Interviewer: A serine on a strand of the target, a prophage antirepressor, offers its backbone for hydrogen bonding, and our starting nanobody pairs with it. These are the sequences.

Target: MDSNLQLFVFEGNEVRTLKFDDEPYFVGKDVAEILGYKNTRDALAKHVDAEDKISEIAKASQVSQNATGYQNIDLISESGVYALIFGSKMPNAKKFKHWVTSEVLPAI

Starting nanobody: QVQLVESGGGLVQAGGSLRLSCAASGFTIRRYAMAWYRQAPGKEREWVAAISFRGDITKYADSVKGRFTISRDNAKNTVYLQMNSLKPEDTAVYYCYVDFYYDYWGQGTQVTVSA

Backbone model:
């Protein structure tokens, strides 16, 4: 399957997105970083249910060209994004939520 | 309580074949890419093969391409590594791996290939 990431920018921060089985998915690390989580893997473990997460092999178009071997990329559903938003202490979490719903989801 | 349990290792002569199994419990593998690694004595653990969550993409280390095949059976919650044309250089402990929020490893299964 040949999938391309679509890139959105929130206040200078990139958020990689794609559609998978006609549903919007977000690169979990990108969302968690924007929302101020210091350990993004721990944030996904604490806040995102297994049904809202996909762990995939990164394709060349989705990672650096200098990468070799096996690389993993975690994708989270819209529900997973909201779980991270709800758990965030960052002042901009509400602004990020509005941006996702008003800018990203309509354009995907 | 995520567990990965490898099996199917053993002693085999060069040119022989083995099939490793990795039974997962505590989660369903259906949504997760899975991988095999190996560690020979005195060497660092190295990546061997990976399979996408759908099974439609597989990747292999150059040293095993054409000889090893990774596959998955989501109904049995199990990942396999079919190893053909085995060489003494393939002697190692083989580990199953998943990134299920954290890195999870099996306990490993020993593969020994005699000349």
């Amino acid at each position: 399957m040949d999938s391309n990431l679509q890139l959105f920018v929130f206040e200078g921060n990139e958020v990689r997105t794609l559609k998978f089985d006609d549903e919007p998915y977000f690169v979990g690390k990108d969302v968690a970083e924007i929302l101020g989580y210091k350990n993004t893997r721990d944030a996904l473990a604490k806040h995102v249910d297994a049904e809202d997460k996909i762990s995939e092999i990164a394709k060349a178009s989705q990672v650096s060209q200098n990468a070799t071997g096996y690389q993993n990329i975690d994708l989270i559903s819209e529900s997973g994004v909201y779980a991270l938003i709800f758990g965030s202490k960052m002042p901009n979490a509400k602004k990020f939520k509005h941006w996702v719903t008003s800018e990203v989801l309509p354009a995907i | 309580q995520v567990q990965l349990v490898e099996s199917g290792g053993g002693l085999v002569q060069a040119g022989g074949s083995l099939r490793l199994s990795c039974a997962a419990s505590g989660f369903t593998i259906r949504r997760y890419a899975m991988a095999w690694y190996r560690q020979a004595p005195g060497k660092e653990r190295e990546w061997v093969a990976a399979i996408s969550f759908r099974g439609d993409i597989t990747k292999y280390a150059d040293s095993v391409k054409g000889r090893f095949t990774i596959s998955r059976d989501n109904a049995k919650n199990t990942v396999y590594l079919q190893m053909n044309s085995l060489k003494p250089e393939d002697t190692a402990v083989y580990y199953c791996y998943v990134d299920f929020y954290y890195d999870y490893w099996g306990q490993g299964t020993q593969v020994t290939v005699s000349a």

What surrounds that serine?

Designer: Target S55 has a helix carrying R41, D42, L44 and A45 on one side, which meets the binder's CDR3. CDR1 pairs with S55 itself, while CDR2 reaches target F20, D21 and I57. Numbering is sequential along each chain, with no antibody scheme. All structures and binding effects here are computed, and only experiments could confirm them.

Interviewer: The first trial is Y101W. Binder Y101 lies against target L44, A45, A50 and K53 and hydrogen bonds to the backbone at V48, D49 and A50. How does tryptophan do?

Designer: It underperforms the starting design in silico. Its placement is too uncertain to read contacts from, but tryptophan is bulkier and lacks the hydroxyl that probably secures tyrosine here.

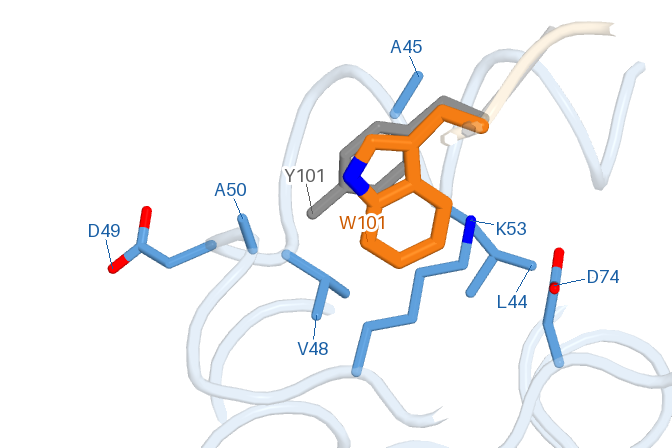
Y101W beside target L44, A45, V48 and K53, with the old side chain gray, the new one orange and target residues blue. Only one of the repeated predictions is pictured each time, with dashes for its possible hydrogen bonds; the text goes by what most predictions agree on, which may be fewer bonds.

Interviewer: What about Y32H in CDR1, where the tyrosine rests on target S55?

Designer: Predicted affinity is lower. No dependable pose emerges, so the cause stays open.

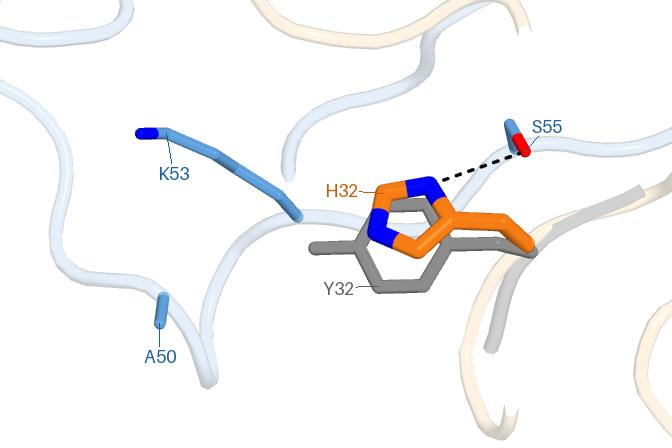
Y32H with target A50, K53 and S55.

Interviewer: D56V changes a CDR2 aspartate that has no lasting contact with the target.

Designer: That is computed to be unfavorable, again with an uncertain pose. The contacts offer no explanation, though the aspartate might help shape its own loop.

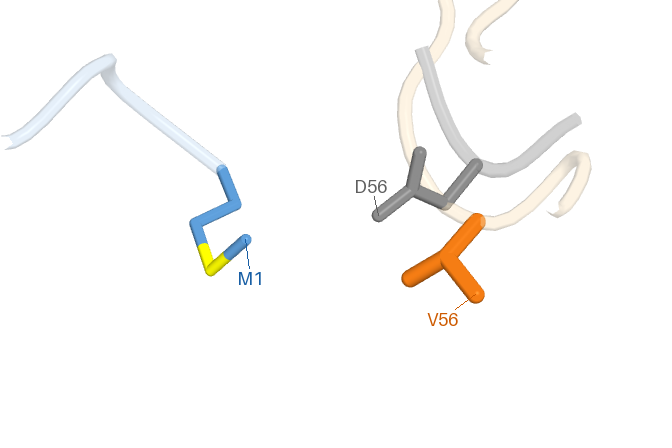
D56V with target M1.

Interviewer: Next is R31N. Binder R31 bonds to target S55, backbone to backbone.

Designer: This is a better predicted binder and becomes the best design so far. N31 keeps that pairing, touches target I54 and hydrogen bonds to the backbone of target K53. Binder Y32 gains a bond to the target's A50 backbone, while binder D99 loses one to target N72. A short amide seems to fit this strand edge more closely than a long arginine.

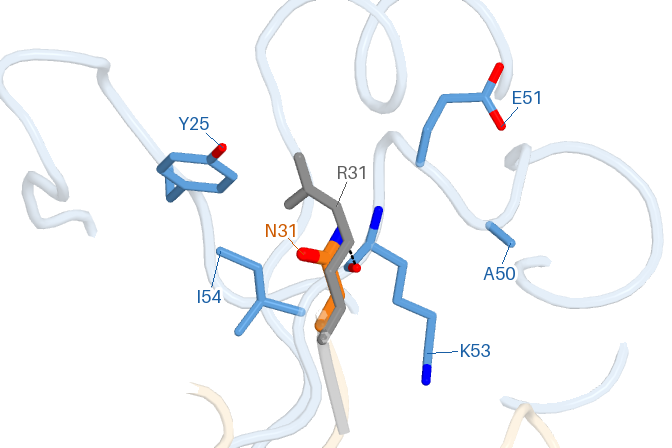
R31N with target A50, E51, K53 and I54.

Interviewer: On that background, what does S52E do? The CDR2 serine only grazes target E56 and I57.

Designer: It is expected to reduce affinity sharply. The pose is unreliable, but a longer, negative side chain near target E56 could bring both crowding and repulsion.

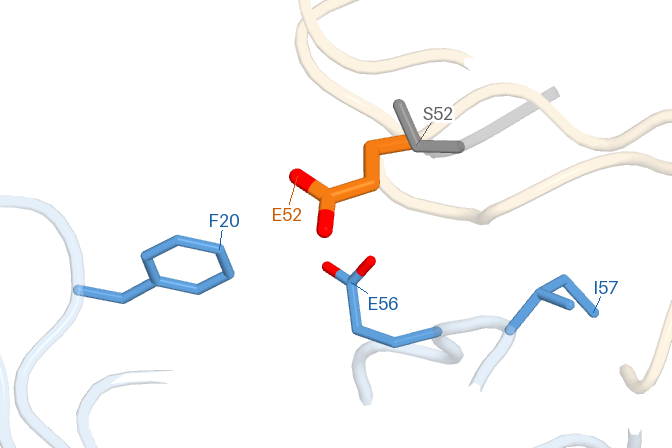
S52E with target F20, E56 and I57.

Interviewer: And Y32N? The binder's tyrosine now touches target S55 and bonds to the backbone of target A50.

Designer: It outperforms the best design so far in silico, so it is carried forward with R31N. N32 keeps only the S55 contact, but its neighbors adjust. Binder A50 reaches target I57, binder F53 makes a backbone bond with target E56, and binder D99 regains target N72, although binder W47 loses target T68. Perhaps the small neutral amide lets the loops settle in a way neither ring allows.

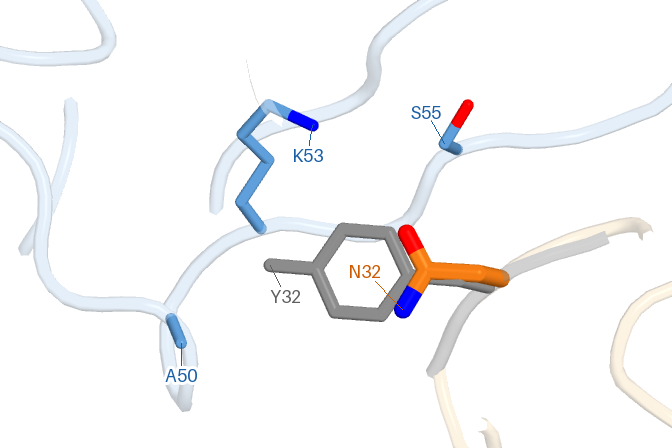
Y32N with target A50, K53 and S55.

Interviewer: Now N31G+Y102K. Binder N31 touches target I54 and pairs with S55. Binder Y102 lies on target D42 and A45, hydrogen bonding to D42.

Designer: Predicted affinity is much lower, and neither new residue can be placed reliably. Glycine may loosen CDR1, and lysine gives up a ring against the helix, but this trial cannot divide the blame.

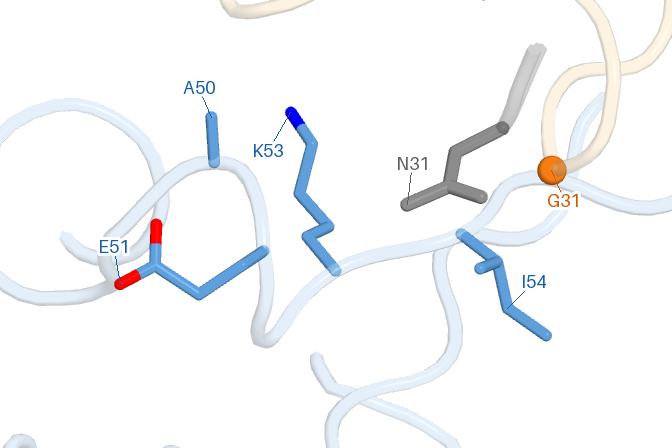
The N31G substitution with target A50, E51, K53 and I54.

Interviewer: A50V enlarges the binder alanine that sits against target I57 and Y70.

Designer: The result is a poorer predicted binder. Valine keeps both partners, and binder I57 also comes to touch target I57. The contacts don't explain the decline, though the space may be tight for a branched side chain.

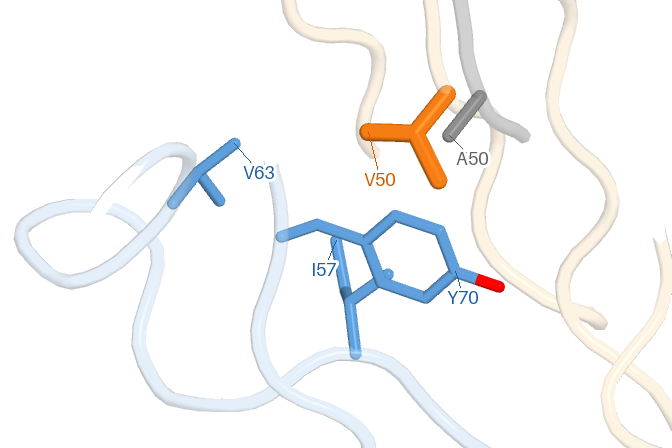
A50V with target I57, V63 and Y70.

Interviewer: How about I51V, at a binder isoleucine that just brushes target I57?

Designer: Predicted affinity is essentially unchanged, and the isoleucine stays. Valine makes the same faint contact, and binder Y37 picks up target Y70. The missing methyl group apparently matters little.

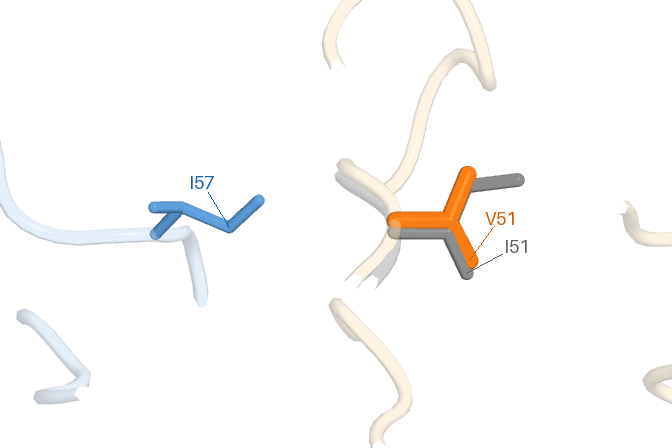
I51V with target I57.

Interviewer: A35G removes the binder methyl group that rests on target Y70.

Designer: That is computed to be strongly unfavorable. Glycine has no stable target contact, and binder D99 loses its bond to target N72. The alanine probably fills a small space beside the ring, and may also stiffen the binder's own backbone.

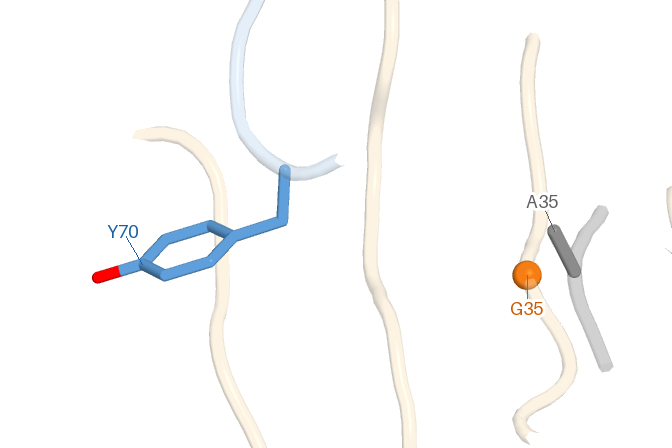
A35G with target Y70.

Interviewer: What of N31T? The binder's asparagine contacts target I54 and the S55 backbone.

Designer: It underperforms by a wide margin in silico. Threonine keeps both contacts, so any cause looks indirect. Binder R54 and Y101 gain some packing, but binder A50 leaves target I57 and binder Y102 loses its bond to target D42. Branching close to the backbone may shift how the nanobody sits.

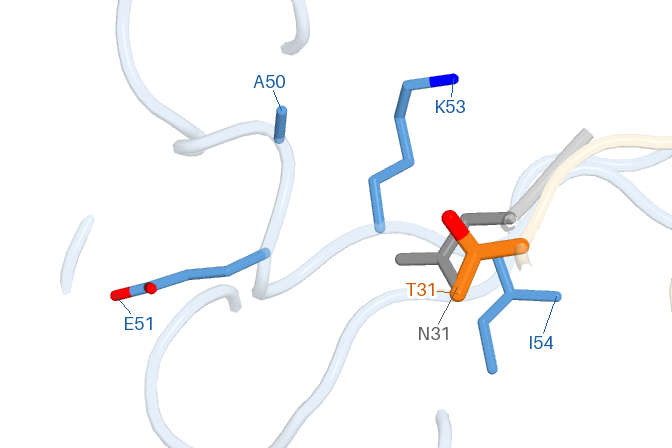
N31T with target A50, E51, K53 and I54.

Interviewer: Take N32V+Y101G. Binder N32 touches target S55, and binder Y101 lies among target L44, A45 and K53, bonding to the backbone from V48 to A50.

Designer: Together they are expected to reduce affinity greatly. V32 still touches S55, whereas G101 only skims target R41 and A45. Losing the tyrosine's packing and bonds is the likelier cause, but valine is not tested alone.

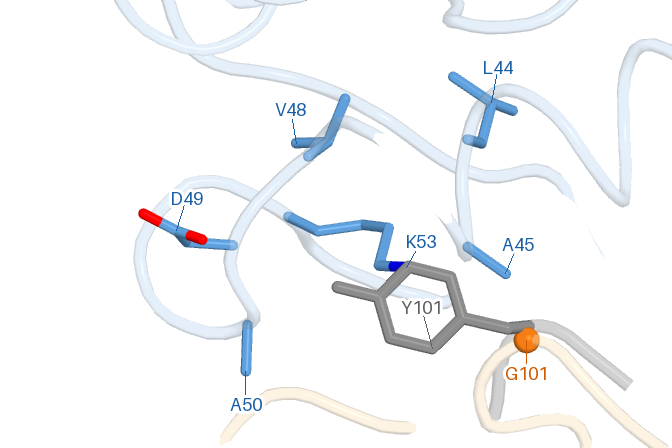
The Y101G substitution with target L44, A45, V48, A50 and K53.

Interviewer: Then R54K+D99Q. Binder R54 forms a salt bridge with target D21. Binder D99 forms one with target R41 and bonds to S55 and N72, while sitting near the like charge of target D74.

Designer: The pair is expected to enhance affinity, and both join the best design so far. K54 keeps the D21 bridge. Q99 hydrogen bonds to both R41 and D74, keeps its backbone bond to S55 and lies against N72. Binder Y102 gains target R41, while binder N31, F53 and Y101 each give up some contact. A neutral amide plausibly suits a spot between opposite charges, though neither substitution is isolated.

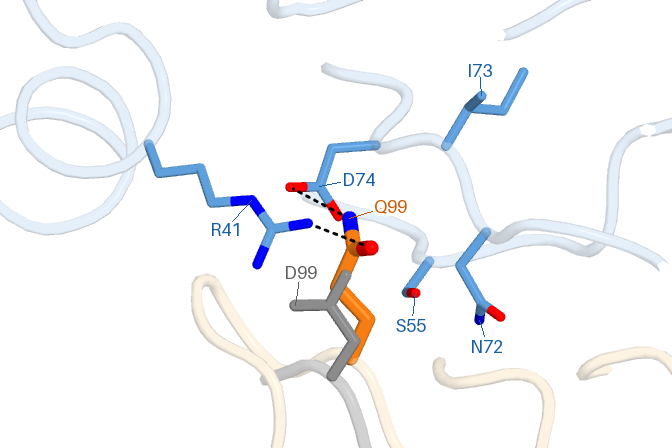
The D99Q substitution with target R41, S55, N72 and D74.

Interviewer: I51L revisits the binder isoleucine that lightly touches target I57.

Designer: Here predicted affinity is lower. Leucine's contact is just as faint, and binder F53 and F100 even gain contacts, so the interface doesn't account for it. Since valine is tolerated, the binder's own fold may prefer a beta-branched residue.

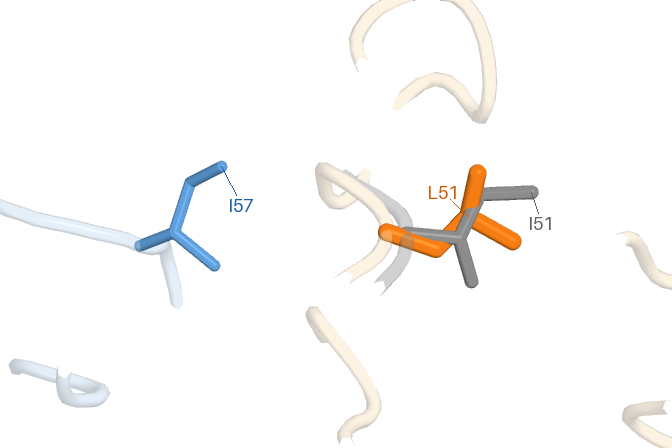
I51L with target I57.

Interviewer: What happens with K54Y+F100Y? Binder K54 bridges to target D21, and binder F100 rests on target A50.

Designer: This is a far poorer predicted binder. Y54 makes a hydrogen bond to D21 in place of the salt bridge, and Y100 hardly reaches target A50 and K53. Bulk at 54 or the added hydroxyl at 100 could be responsible.

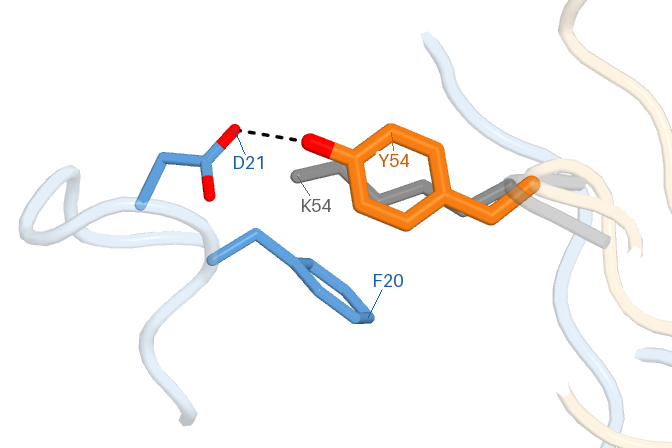
The K54Y substitution with target F20 and D21.

Interviewer: K54D reverses the charge of that same binder lysine, the partner of target D21.

Designer: It performs about equally in silico, and lysine is retained. D54 loses the bridge and sits near the like charge of target E56, while binder N31 gains bonds to the backbone of target A50 and K53. Either those compensate or the bridge contributes little, so its loss alone is unlikely to explain the previous trial.

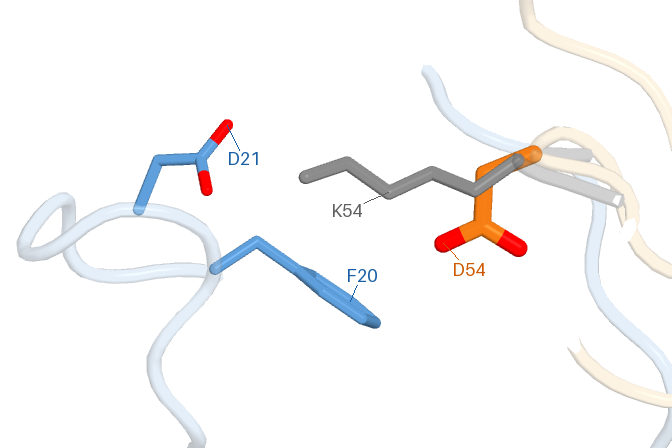
K54D with target F20 and D21.

Interviewer: And Y102R? The binder's tyrosine covers target R41, D42 and A45 and hydrogen bonds to D42.

Designer: Predicted affinity is far lower. Arginine forms no salt bridge with D42 and merely brushes R41. This helix face seems to want a flat ring, and R41 may repel a positive charge, which also fits the earlier trial containing lysine here.

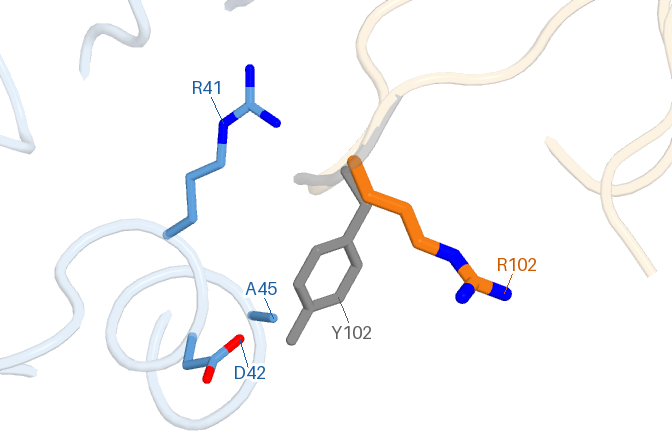
Y102R with target R41, D42 and A45.

Interviewer: Y101R replaces the binder tyrosine that touches target L44, A45 and K53 and bonds to the V48 and A50 backbone.

Designer: It is computed to be unfavorable. R101 touches target A45 and makes backbone-mediated bonds with A45 and R41, but the tyrosine's other contacts vanish. Binder F53 and F100 gain backbone bonds, while binder Q99 and Y102 lose contacts with target R41. Like tryptophan and glycine, arginine presumably cannot match a ring of this size tipped with a hydroxyl.

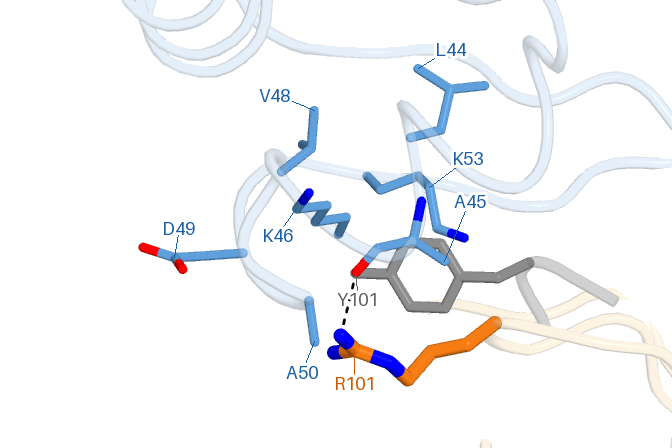
Y101R with target L44, A45, V48, A50 and K53.

Interviewer: What about N32D, which puts a charge on the binder residue resting on target S55?

Designer: It underperforms heavily in silico. Yet D32 keeps S55 and adds a salt bridge with target K53, and binder F100 also reaches K53. The contacts don't explain this, although stripping water from a carboxylate may cost more than the bridge returns.

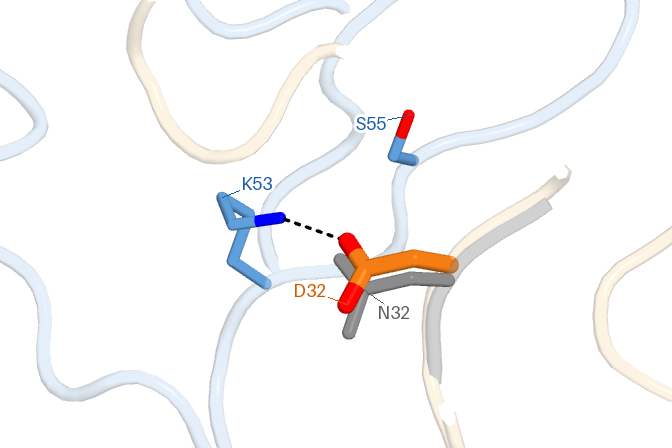
N32D with target K53 and S55.

Interviewer: Which design is best overall?

Designer: The one carrying R31N+Y32N+R54K+D99Q. It is a much better predicted binder than the start, with moderate confidence in its modelled interface.

Final nanobody: QVQLVESGGGLVQAGGSLRLSCAASGFTIRNNAMAWYRQAPGKEREWVAAISFKGDITKYADSVKGRFTISRDNAKNTVYLQMNSLKPEDTAVYYCYVQFYYDYWGQGTQVTVSA

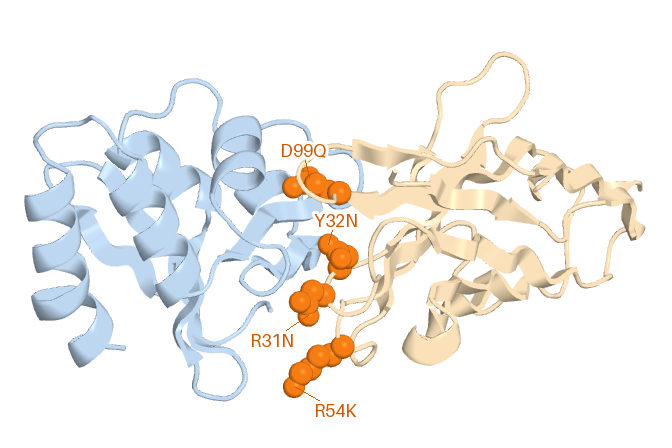
The final complex, with the target pale blue, the binder pale orange and the side chains that differ from the start as orange spheres.

Interviewer: So what does this target want from a binder?

Designer: The predictions favor backbone pairing with target S55 through binder positions 31, 33 and 99, with small neutral asparagines at 31 and 32. They favor tyrosines at binder 101 and 102, the first reaching past target L44 and A45 to the loop backbone, the second covering R41 and D42. Glutamine appears to suit binder 99, between target R41 and D74, though its support comes from a paired substitution.

Binder F53 against target F20, I54 and E56, binder W47 against target Y70, and binder D103 opposite target R41 also carry the modelled interface, but are never varied. Alanine is favored at binder 35 and 50, and isoleucine or valine at 51, while 54 tolerates either charge.

The predictions argue against threonine at binder 31, histidine or aspartate at 32, glycine at 35, glutamate at 52, valine at 56, and replacing either of those CDR3 tyrosines. On this surface they reward well-fitted neutral side chains more consistently than added charges.